A lone tryptophan, the only one in the chain, sits on a helix of small ribosomal subunit protein bS16 from Ruthia magnifica subsp. Calyptogena magnifica, near strands and loops rich in tyrosines and charged residues. The binder is an antibody Fv. Every structure here is a model of the target and binder together, and every binding outcome is predicted from such models rather than measured.

Target: MVKIRLARGGAKKKPFYLIVATDSRKRRDSGYYIERLGYFNPVAHGQEVRLTIEKDRFAYWTSKGAQISDRVKQLVKEFKDPSIYEKRVAT

Starting binder: VH: EVQLVQSGAEVKKPGSSVKVSCKASGGTSSYPTINWVRQAPGQGLEWMGGILLRYDMTNYAQKFQGRVTITADESTSTAYMELSSLRSEDTAVYFCARSIKGPPEYRFIWGQGTMVTVSS VL: QSVLTQPPSASGTPGLRVTISCSGSSSNINPFLINWYQHLPGTAPKLLIHSFFNRPSGVPDRFSGSKSGTSASLAISGLQSEDEADYYCAADRGSYSSQVFGGGTKLTVL

A model of the two together, with the target as the first chain:
């Protein structure tokens, strides 16, 4: 069974996340993943890209019944409608 | 300590095909990827394609689409790259490389390279 | 065609620091993970840095990677004569095994 989730990347003070397809029977802290499907930098600023998703590869795994974590579901909504994030940070 | 051992150097005529092998020894990985990269004389490294073994999925660089075929035989721990319709510009050293991502560390392991010379 | 731009050459003095840059041609370098390879002619390439910052076991700590805006950099401190080599950045594009190499930088140690 395949699961789509976030995996941590980056350095101690420069964190970012990978969106990954994994085998659900593997321990999530094992570092194994099948394929990287995207990138998420929660602290992106300036011209840095905050979020990207490999649409075709993501769709492939979801068509095979992959389960999507709640954190990734929220990022997919933001990727499809960036105004969700823009409203959250406008103050 | 996984090692990748490639087949020997080859001399080929234009229009023919070459099939380079890459055998893994000294370890296992649950989800290995195999990449093929070449370097022509005086040129940089050029990615040709790769395979995700357990799902039998391949991805080829557009430049090589239609001429390259990457396969693997898990029973012998061997991957293959076949390049058809050879031209003189295909003269290069061909490398296989295997990424293994798992605890305690990330590894990216290269074969020794295979020289392929295309001449008449 | 390469979408990653590196200077074709660089030079450094033994014991000092040198930095090699890698910039994306499409301005989307941040969505890719950048790896750095050392290539000595006649040998296989060697992974120095993966995912912008991470040094594999066995790579000396004088090699470091960084990211700034739309660029990645490899830094070599305490430069040694054996560091004279070709250095490549590569974008791991997230599609299984897809990679794009920069043009490479020939480092001379003087």
């Amino acid at each position: 069974m395949v699961k789509i989730r976030l995996a941590r990347g980056g350095a101690k003070k420069k964190p970012f996340y990978l969106i990954v397809a994994t085998d659900s029977r593997k321990r999530r802290d094992s570092g194994y993943y099948i394929e990287r499907l995207g990138y998420f930098n929660p602290v992106a600023h300036g011209q840095e890209v905050r979020l990207t998703i490999e649409k075709d590869r993501f769709a492939y795994w979801t068509s095979k019944g992959a389960q999507i974590s709640d954190r990734v579901k929220q990022l997919v909504k933001e990727f499809k409608d960036p105004s969700i994030y823009e409203k959250r940070v406008a103050t | 300590e996984v090692q990748l051992v490639q087949s020997g150097a080859e001399v080929k005529k234009p229009g023919s095909s070459v099939k380079v092998s890459c055998k893994a020894s000294g370890g296992t990985s649950s989800y290995p990827t195999i990449n093929w990269v070449r370097q022509a004389p005086g040129q940089g490294l050029e990615w040709m394609g790769g395979i995700l073994l357990r799902y039998d999925m391949t991805n080829y660089a557009q430049k090589f689409q239609g001429r390259v075929t990457i396969t693997a035989d898990e029973s012998t721990s061997t991957a293959y790259m076949e390049l058809s319709s050879l031209r003189s510009e295909d003269t290069a050293v061909y490398f296989c490389a295997r990424s293994i991502k798992g605890p305690p560390e990330y590894r990216f392991i290269w074969g020794q390279g295979t020289m392929v010379t295309v001449s008449s | 065609q390469s979408v990653l731009t590196q200077p074709p050459s660089a030079s450094g003095t033994p014991g000092l620091r040198v930095t090699i840059s890698c910039s994306g041609s499409s301005s989307n370098i941040n969505p890719f993970l950048i790896n750095w390879y050392q290539h000595l002619p006649g040998t296989a390439p060697k992974l120095l840095i993966h995912s912008f910052f991470n040094r594999p076991s066995g790579v000396p700590d004088r090699f470091s990677g960084s990211k700034s805006g739309t660029s990645a950099s490899l830094a070599i401190s305490g430069l040694q004569s054996e560091d004279e080599a070709d250095y490549y950045c590569a974008a791991d594009r997230g599609s299984y095994s897809s990679q794009v190499f920069g043009g490479g930088t020939k480092l001379t140690v003087l």

Binder residues carry H: for the heavy chain or L: for the light chain, numbered sequentially along each; target residues have no prefix. Each trial modifies the template, the best design so far. The first template is the starting binder, which has no reliably modelled pose.

## Trial 1

What happens with H:Y55→I in CDR-H2 and L:L33→R, L:N54→R and L:G94→L, one in each light-chain CDR?

Prediction: The variant is inferior by the score, and the template stays. It trades away an aromatic ring and adds two positive charges, but without a dependable pose the decline cannot be traced to contacts.

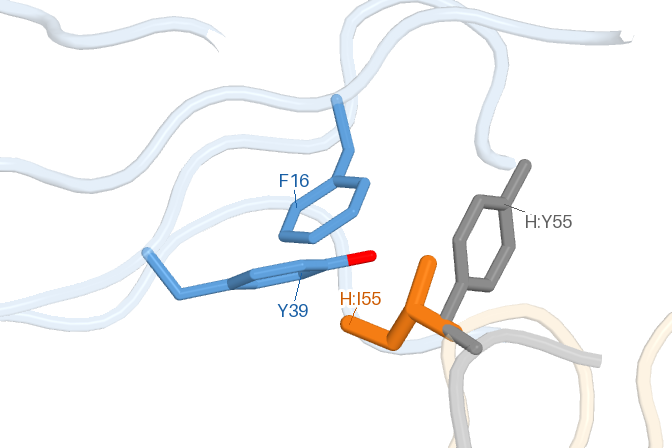
H:Y55→I near F16 and Y39, with the old binder laid onto the new pose; in close-ups the old side chain is gray, the new one orange and target residues blue. Dashes in these pictures mark polar contacts in a single prediction; the text follows the consensus of the predictions, so the two can differ.

## Trial 2

How do H:G102→S in CDR-H3, L:P31→G in CDR-L1 and L:G94→A in CDR-L3 fare?

Prediction: The score is about level, so none is kept. A pose does emerge: H:S102 rests on Y32, L:A94 meets E54, and L:G31 grazes R36, Y39, V49 and T52. These modest contacts bring no clear advantage.

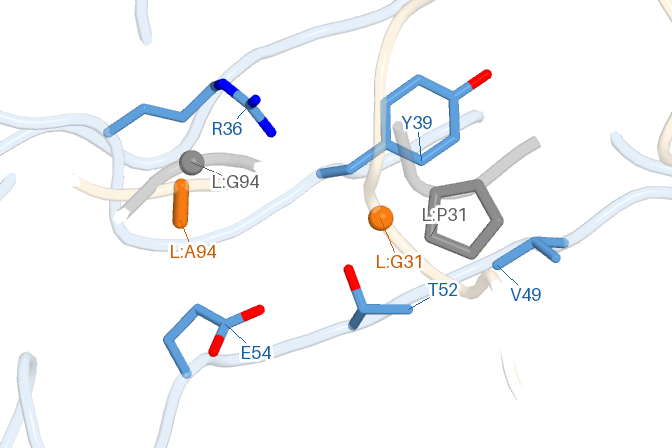
L:G94→A and L:P31→G with R36, Y39, V49, T52 and E54.

## Trial 3

What follows from H:S30→T in CDR-H1 together with L:P31→A, L:F53→Q and L:G94→S across the light-chain loops?

Prediction: The variant ties with the template and is set aside. Its chemical changes include a polar amide for a CDR-L2 ring, but its placement is too uncertain to assign contacts.

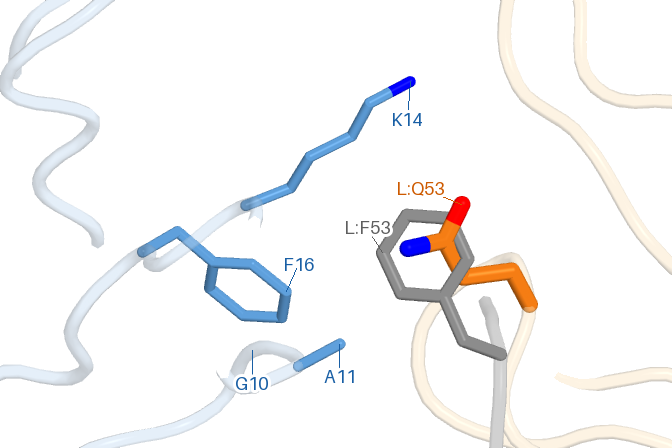
L:F53→Q with G10, A11, K14 and F16.

## Trial 4

Suppose H:Y31→F removes a CDR-H1 hydroxyl while H:P103→G and L:P31→A remove two loop prolines. What changes?

Prediction: The score hardly moves, and the template stands. Losing prolines should loosen CDR-H3 and CDR-L1, but no settled pose results.

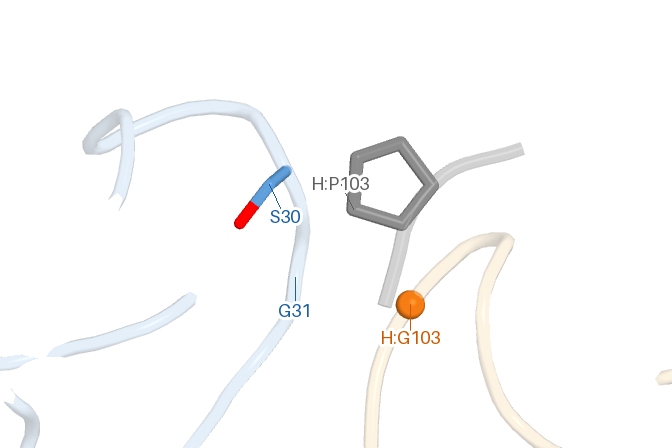
H:P103→G near S30 and G31, with the old binder laid onto the new pose.

## Trial 5

What comes of shrinking two side chains, H:Y55→V and L:L33→G, and adding an acid to CDR-L3 with L:Y96→E?

Prediction: This design is inferior by the score and is dropped. No trustworthy pose explains why. As in trial 1, H:Y55 and L:L33 change together, so their effects cannot be separated.

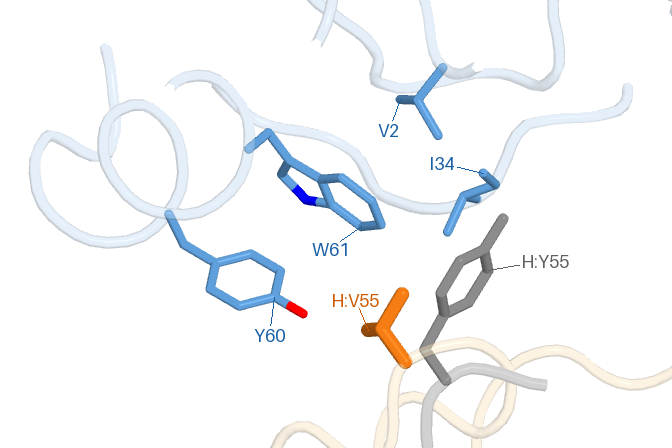
H:Y55→V with V2, I34, Y60 and W61.

## Trial 6

How does the binder respond to two new charges, H:S30→E and L:S95→K, alongside the smaller side chains of L:L33→A and L:F53→L?

Prediction: The score favors the template, and the inferior variant is discarded. The pose remains unresolved. Each decline so far involves replacing L:L33, which hints that this leucine is useful.

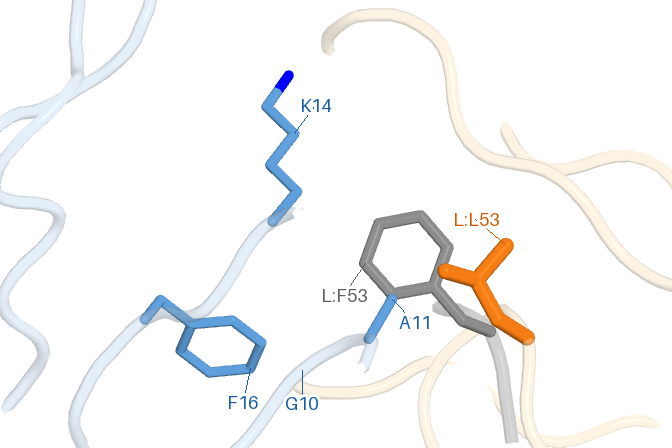
L:F53→L with G10, A11, K14 and F16.

## Trial 7

What do H:Y31→W in CDR-H1, H:P103→R in CDR-H3 and L:P31→V in CDR-L1 do?

Prediction: They leave the score essentially unchanged and are not retained. The variant has a pose, with the broad H:W31 ring against D23, K26, Y32 and I34. L:V31 touches G38 and hydrogen-bonds to R36 through its backbone, while H:R103 only brushes S30, G31 and Y32. The patch evidently has room for a large aromatic.

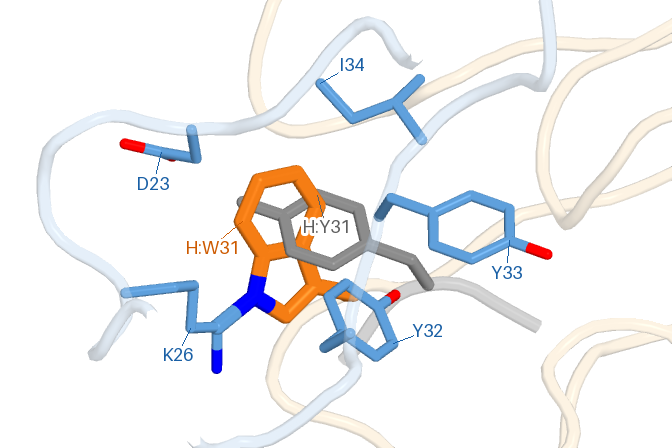
H:Y31→W with D23, K26, Y32, Y33 and I34.

## Trial 8

Where do H:S29→L in CDR-H1, L:N30→H in CDR-L1 and L:S95→K in CDR-L3 lead?

Prediction: The result is neither superior nor inferior by the score, so the template remains. All three side chains grow, with no reliable pose to show what they meet.

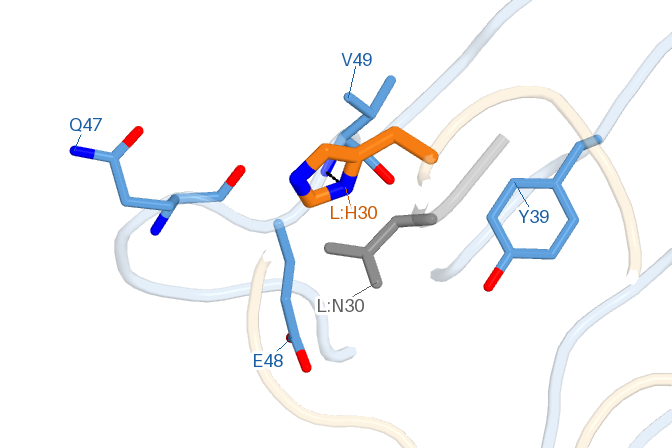
L:N30→H with Y39, Q47, E48 and V49.

## Trial 9

What if H:G102→S is combined with L:N30→G in CDR-L1 and L:R93→L in CDR-L3?

Prediction: The variant is superior by the score and becomes the template, carrying all three forward. A pose is now defined, in which H:S102 hydrogen-bonds to the backbone of S30 and Y32, as suits a small hydroxyl beside a target loop. L:G30 lightly touches Y39, and L:L93 grazes R36.

Removing a positive charge near R36 may relieve repulsion. The serine gave no gain with different partners in trial 2, so it cannot take sole credit.

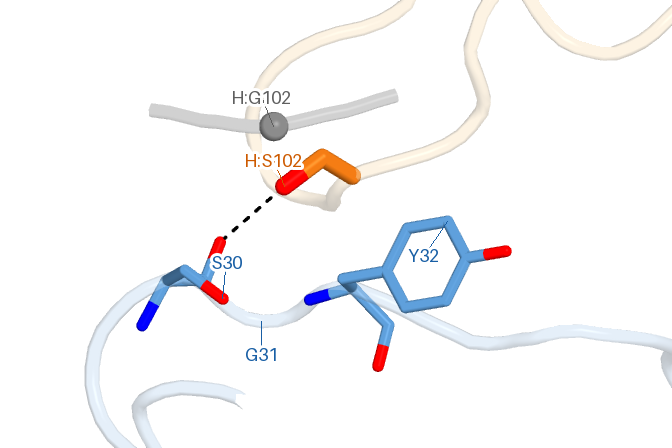
H:G102→S with S30, G31 and Y32.

## Trial 10

What is the effect of H:L52→Y in CDR-H2, the CDR-H3 charge reversal H:R107→E, and L:G94→A?

Prediction: The two designs score about alike, and the template is retained. H:Y52 presses on I34, which leucine only skimmed, and H:Y31 gains a hydrogen bond to D23. L:A94 lies against R36 and E54 but lacks the glycine's backbone bond to R36. L:P31 also loses its bond to R36, and L:Y96 leaves E35. Gains and losses may cancel. Neither residue at H:107 holds a lasting contact.

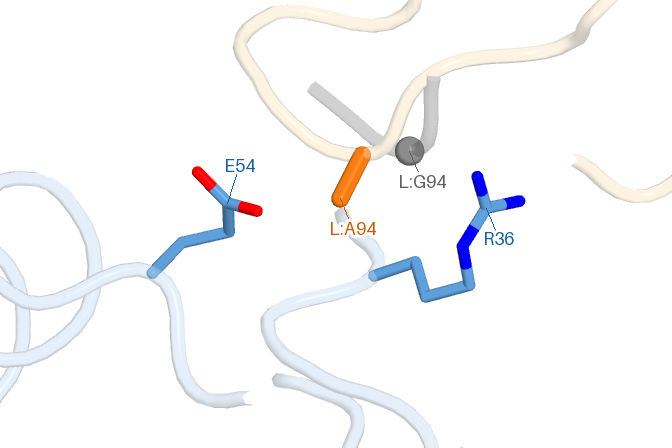
L:G94→A with R36 and E54.

## Trial 11

How do H:Y106→F in CDR-H3, L:F53→D in CDR-L2 and L:L93→I compare with the template?

Prediction: They are on a par by the score and go no further. The L:F53 ring covered G10, A11 and K14, whereas aspartate just reaches A11. H:F106 newly grazes Y33.

As the pose shifts, L:I93 gains a backbone bond to R36, and H:Y31 settles against D23 and Y32. In exchange, L:L33 and L:G94 lose contacts with R36, and L:Y96 with E35.

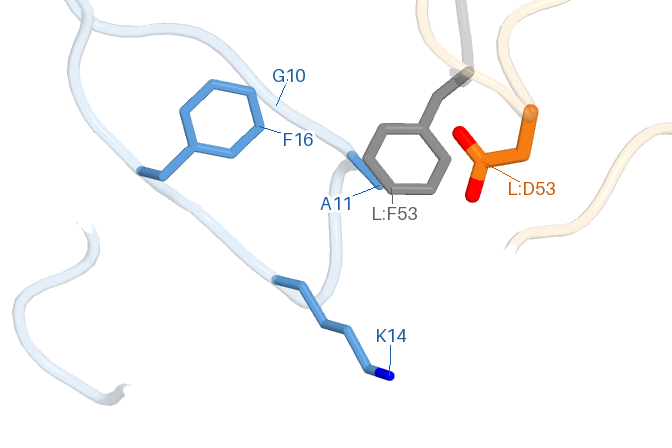
L:F53→D with G10, A11, K14 and F16.

## Trial 12

What results from H:S29→I in CDR-H1, H:R54→S in CDR-H2 and L:P31→G?

Prediction: By the score the variant is inferior, and it is not kept. The pose becomes unreliable. Neither heavy-chain residue had a stable contact, but L:P31 lay against Y39, V49 and T52 and made a backbone bond to R36. Losing its ring is a plausible cause, though the same replacement was tolerated in trial 2, on a template with no settled pose to lose.

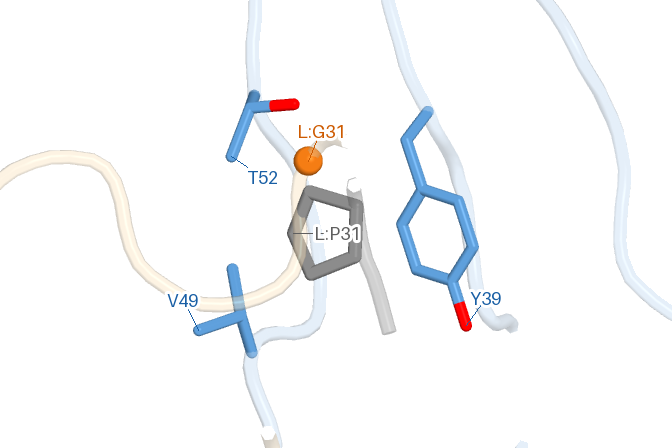
L:P31→G with Y39, V49 and T52.

## Trial 13

What happens when H:P32→A in CDR-H1 and L:F52→N in CDR-L2 accompany L:G94→L and L:S97→N in CDR-L3?

Prediction: The design is far superior by the score, and all four enter the template. Where serine had no lasting contact, L:N97 hydrogen-bonds to the I34 backbone and rests on E35; its longer amide seems well suited to reaching this strand. L:L94 exchanges a backbone bond to R36 for packing against R36 and G38.

H:A32 gives up a faint touch on Y32, but its neighbor H:Y31 now lies against K26 and Y32 and bonds to Y32 through its backbone, perhaps freed by the proline's removal. The gain comes despite weaker contact between L:N52 and F16, and despite H:M57 leaving Y60 and W61 and L:Y96 leaving E35. No single replacement is isolated.

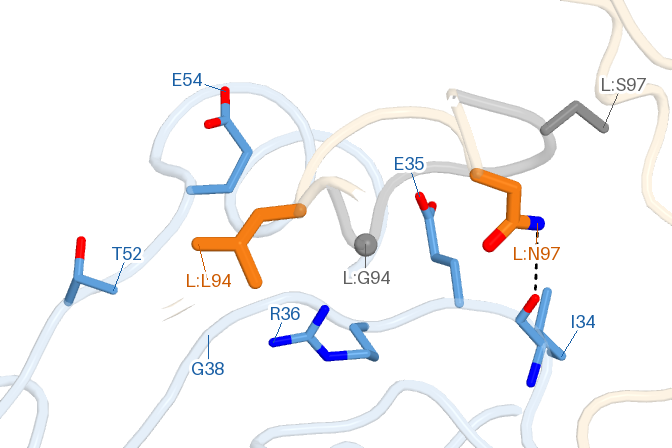
L:G94→L and L:S97→N with I34, E35, R36, G38, T52 and E54.

## Trial 14

What do H:L53→H in CDR-H2, H:P104→T in CDR-H3 and L:L94→A produce?

Prediction: A design superior by the score results, and it takes over as the template. L:A94 keeps contact with R36 and meets E54 instead of G38. H:T104 newly skims R8 and G9, while H:53 stays out of steady contact.

The pose shifts: H:S102 packs against Y32, H:P103 reaches A7, and H:Y106 hydrogen-bonds to Y33. Bonds from H:Y31 to Y32, H:S102 to S30 and L:P31 to R36 disappear. Since alanine at L:94 accompanied no gain in trials 2 and 10, a better-seated CDR-H3 is a reasonable, unproven explanation.

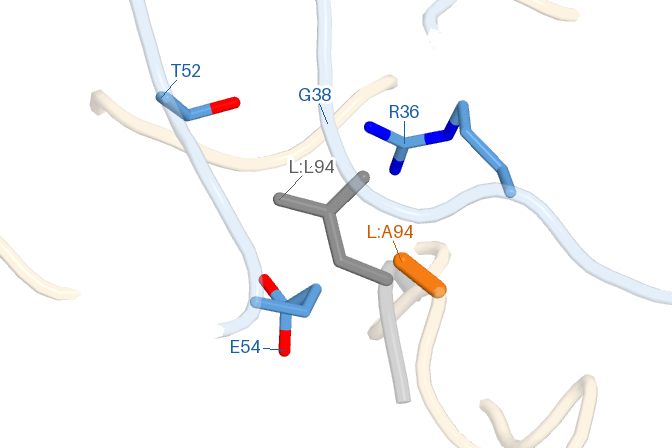
L:L94→A with R36, G38, T52 and E54.

## Trial 15

How does trimming three side chains, with H:I100→G in CDR-H3, L:L33→A and L:N54→G, affect the design?

Prediction: It is far inferior by the score, so the template holds. H:I100 lay on Y32, and L:L33 against F16, R36 and Y39; their small successors hold neither patch. L:54 has no stable contact either way.

The binder moves, H:K101 loses its backbone bond and packing with Y33, and H:Y55 leaves W61 as H:M57 reaches it. Stripping hydrophobic bulk from two aromatic patches probably undermines the fit.

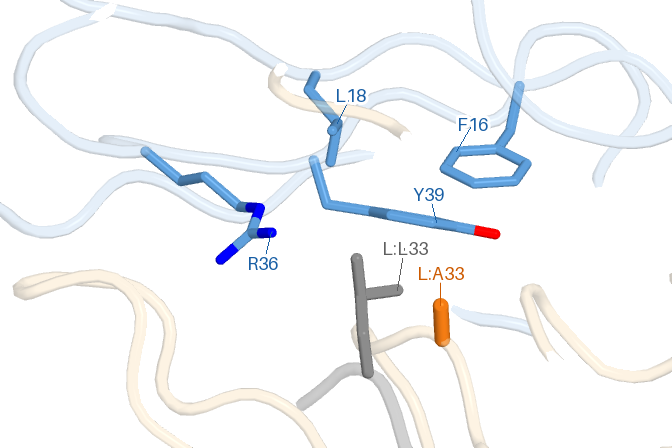
L:L33→A with F16, L18, R36 and Y39.

## Trial 16

What follows from H:M57→V in CDR-H2 with L:Y96→S and L:N97→R in CDR-L3?

Prediction: The score rates this variant far inferior, and the template is unchanged. H:M57 lay along I34 and E35, but the shorter valine only brushes E35, R57 and W61. L:Y96 packed against R57 and hydrogen-bonded to both R57 and E35; serine instead contacts R36 and bonds to its backbone.

L:R97 preserves the asparagine's contacts with I34 and E35. The lost reach of methionine and tyrosine is therefore the likelier cause, although the added charge is not tested alone.

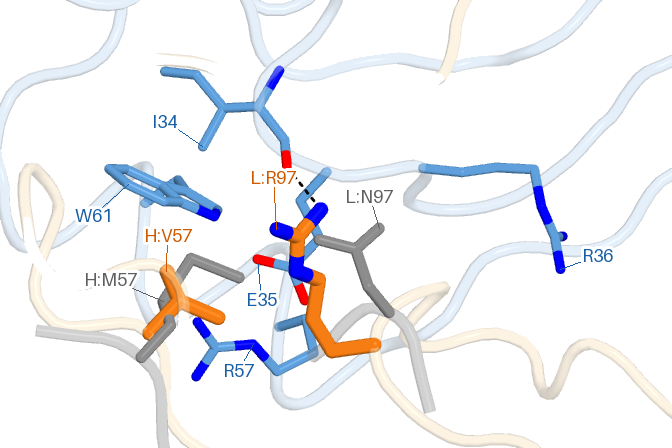
L:N97→R and H:M57→V with I34, E35, R36, R57 and W61.

## Trial 17

What comes of L:G30→D, L:P31→I and L:L33→I in CDR-L1, together with L:D92→I in CDR-L3?

Prediction: The combination proves far inferior by the score and is left behind. L:D92 formed a salt bridge and a backbone bond with R36, which the uncharged isoleucine scarcely reaches. L:I33 meets L18 instead of F16, R36 and Y39. L:D30 bonds to the V49 backbone in place of the glycine's bond to Y39, and L:I31 trades T52 for Y39, V49 and a backbone bond to R36.

The pose shifts, separating H:I100 from Y32, H:K101 from its backbone partner Y33, and H:P103 from A7. The new contacts apparently cannot offset these losses and the missing charge pair.

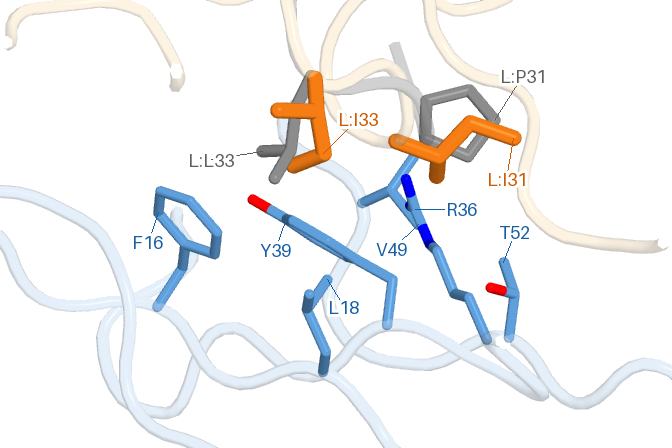
L:P31→I and L:L33→I with F16, L18, R36, Y39, V49 and T52, the old binder laid onto the new pose.

## What bS16 wants from a binder

The best design is that of trial 14, far superior to the start by the score and with a confidently predicted interface. It carries H:P32→A, H:L53→H, H:G102→S, H:P104→T, L:N30→G, L:F52→N, L:R93→L, L:G94→A and L:S97→N.

Final binder: VH: EVQLVQSGAEVKKPGSSVKVSCKASGGTSSYATINWVRQAPGQGLEWMGGILHRYDMTNYAQKFQGRVTITADESTSTAYMELSSLRSEDTAVYFCARSIKSPTEYRFIWGQGTMVTVSS VL: QSVLTQPPSASGTPGLRVTISCSGSSSNIGPFLINWYQHLPGTAPKLLIHSNFNRPSGVPDRFSGSKSGTSASLAISGLQSEDEADYYCAADLASYNSQVFGGGTKLTVL

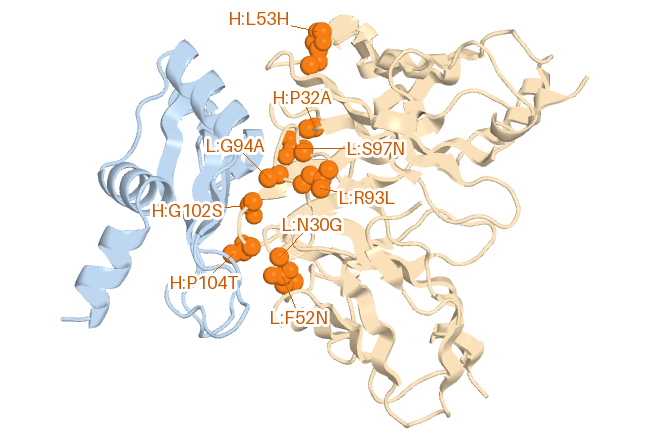
The whole final complex, with the target pale blue, the binder pale orange and side chains that differ from the start as orange spheres.

The predictions favor a binder that grips the target from Y32 to R36, with the caution that replacements were always tested in groups. On the heavy chain, that means an aromatic at H:31 against D23, K26 and Y32 to I34, and tyrosine at H:55 bonding to D23 and covering I34 and W61. Hydrophobic side chains suit H:57, along I34 and E35, and H:100, on Y32. A small serine at H:102 also meets Y32, while the H:K101 backbone and H:Y106 bond to Y33.

On the light chain, the models favor an acid at L:92 paired with R36, leucine at L:33 against F16, R36 and Y39, and tyrosine at L:96 against R57. Glycine and proline at L:30 and L:31 fit by Y39 and T52, alanine and serine at L:94 and L:95 by E54, and asparagine at L:97 reaches the I34 backbone.

The predictions argue against replacing L:L33, a change that accompanies a decline every time, and against shortening H:Y55, H:M57, H:I100 or L:Y96 or removing the charge of L:D92. Positive charge beside R36 may also be best avoided.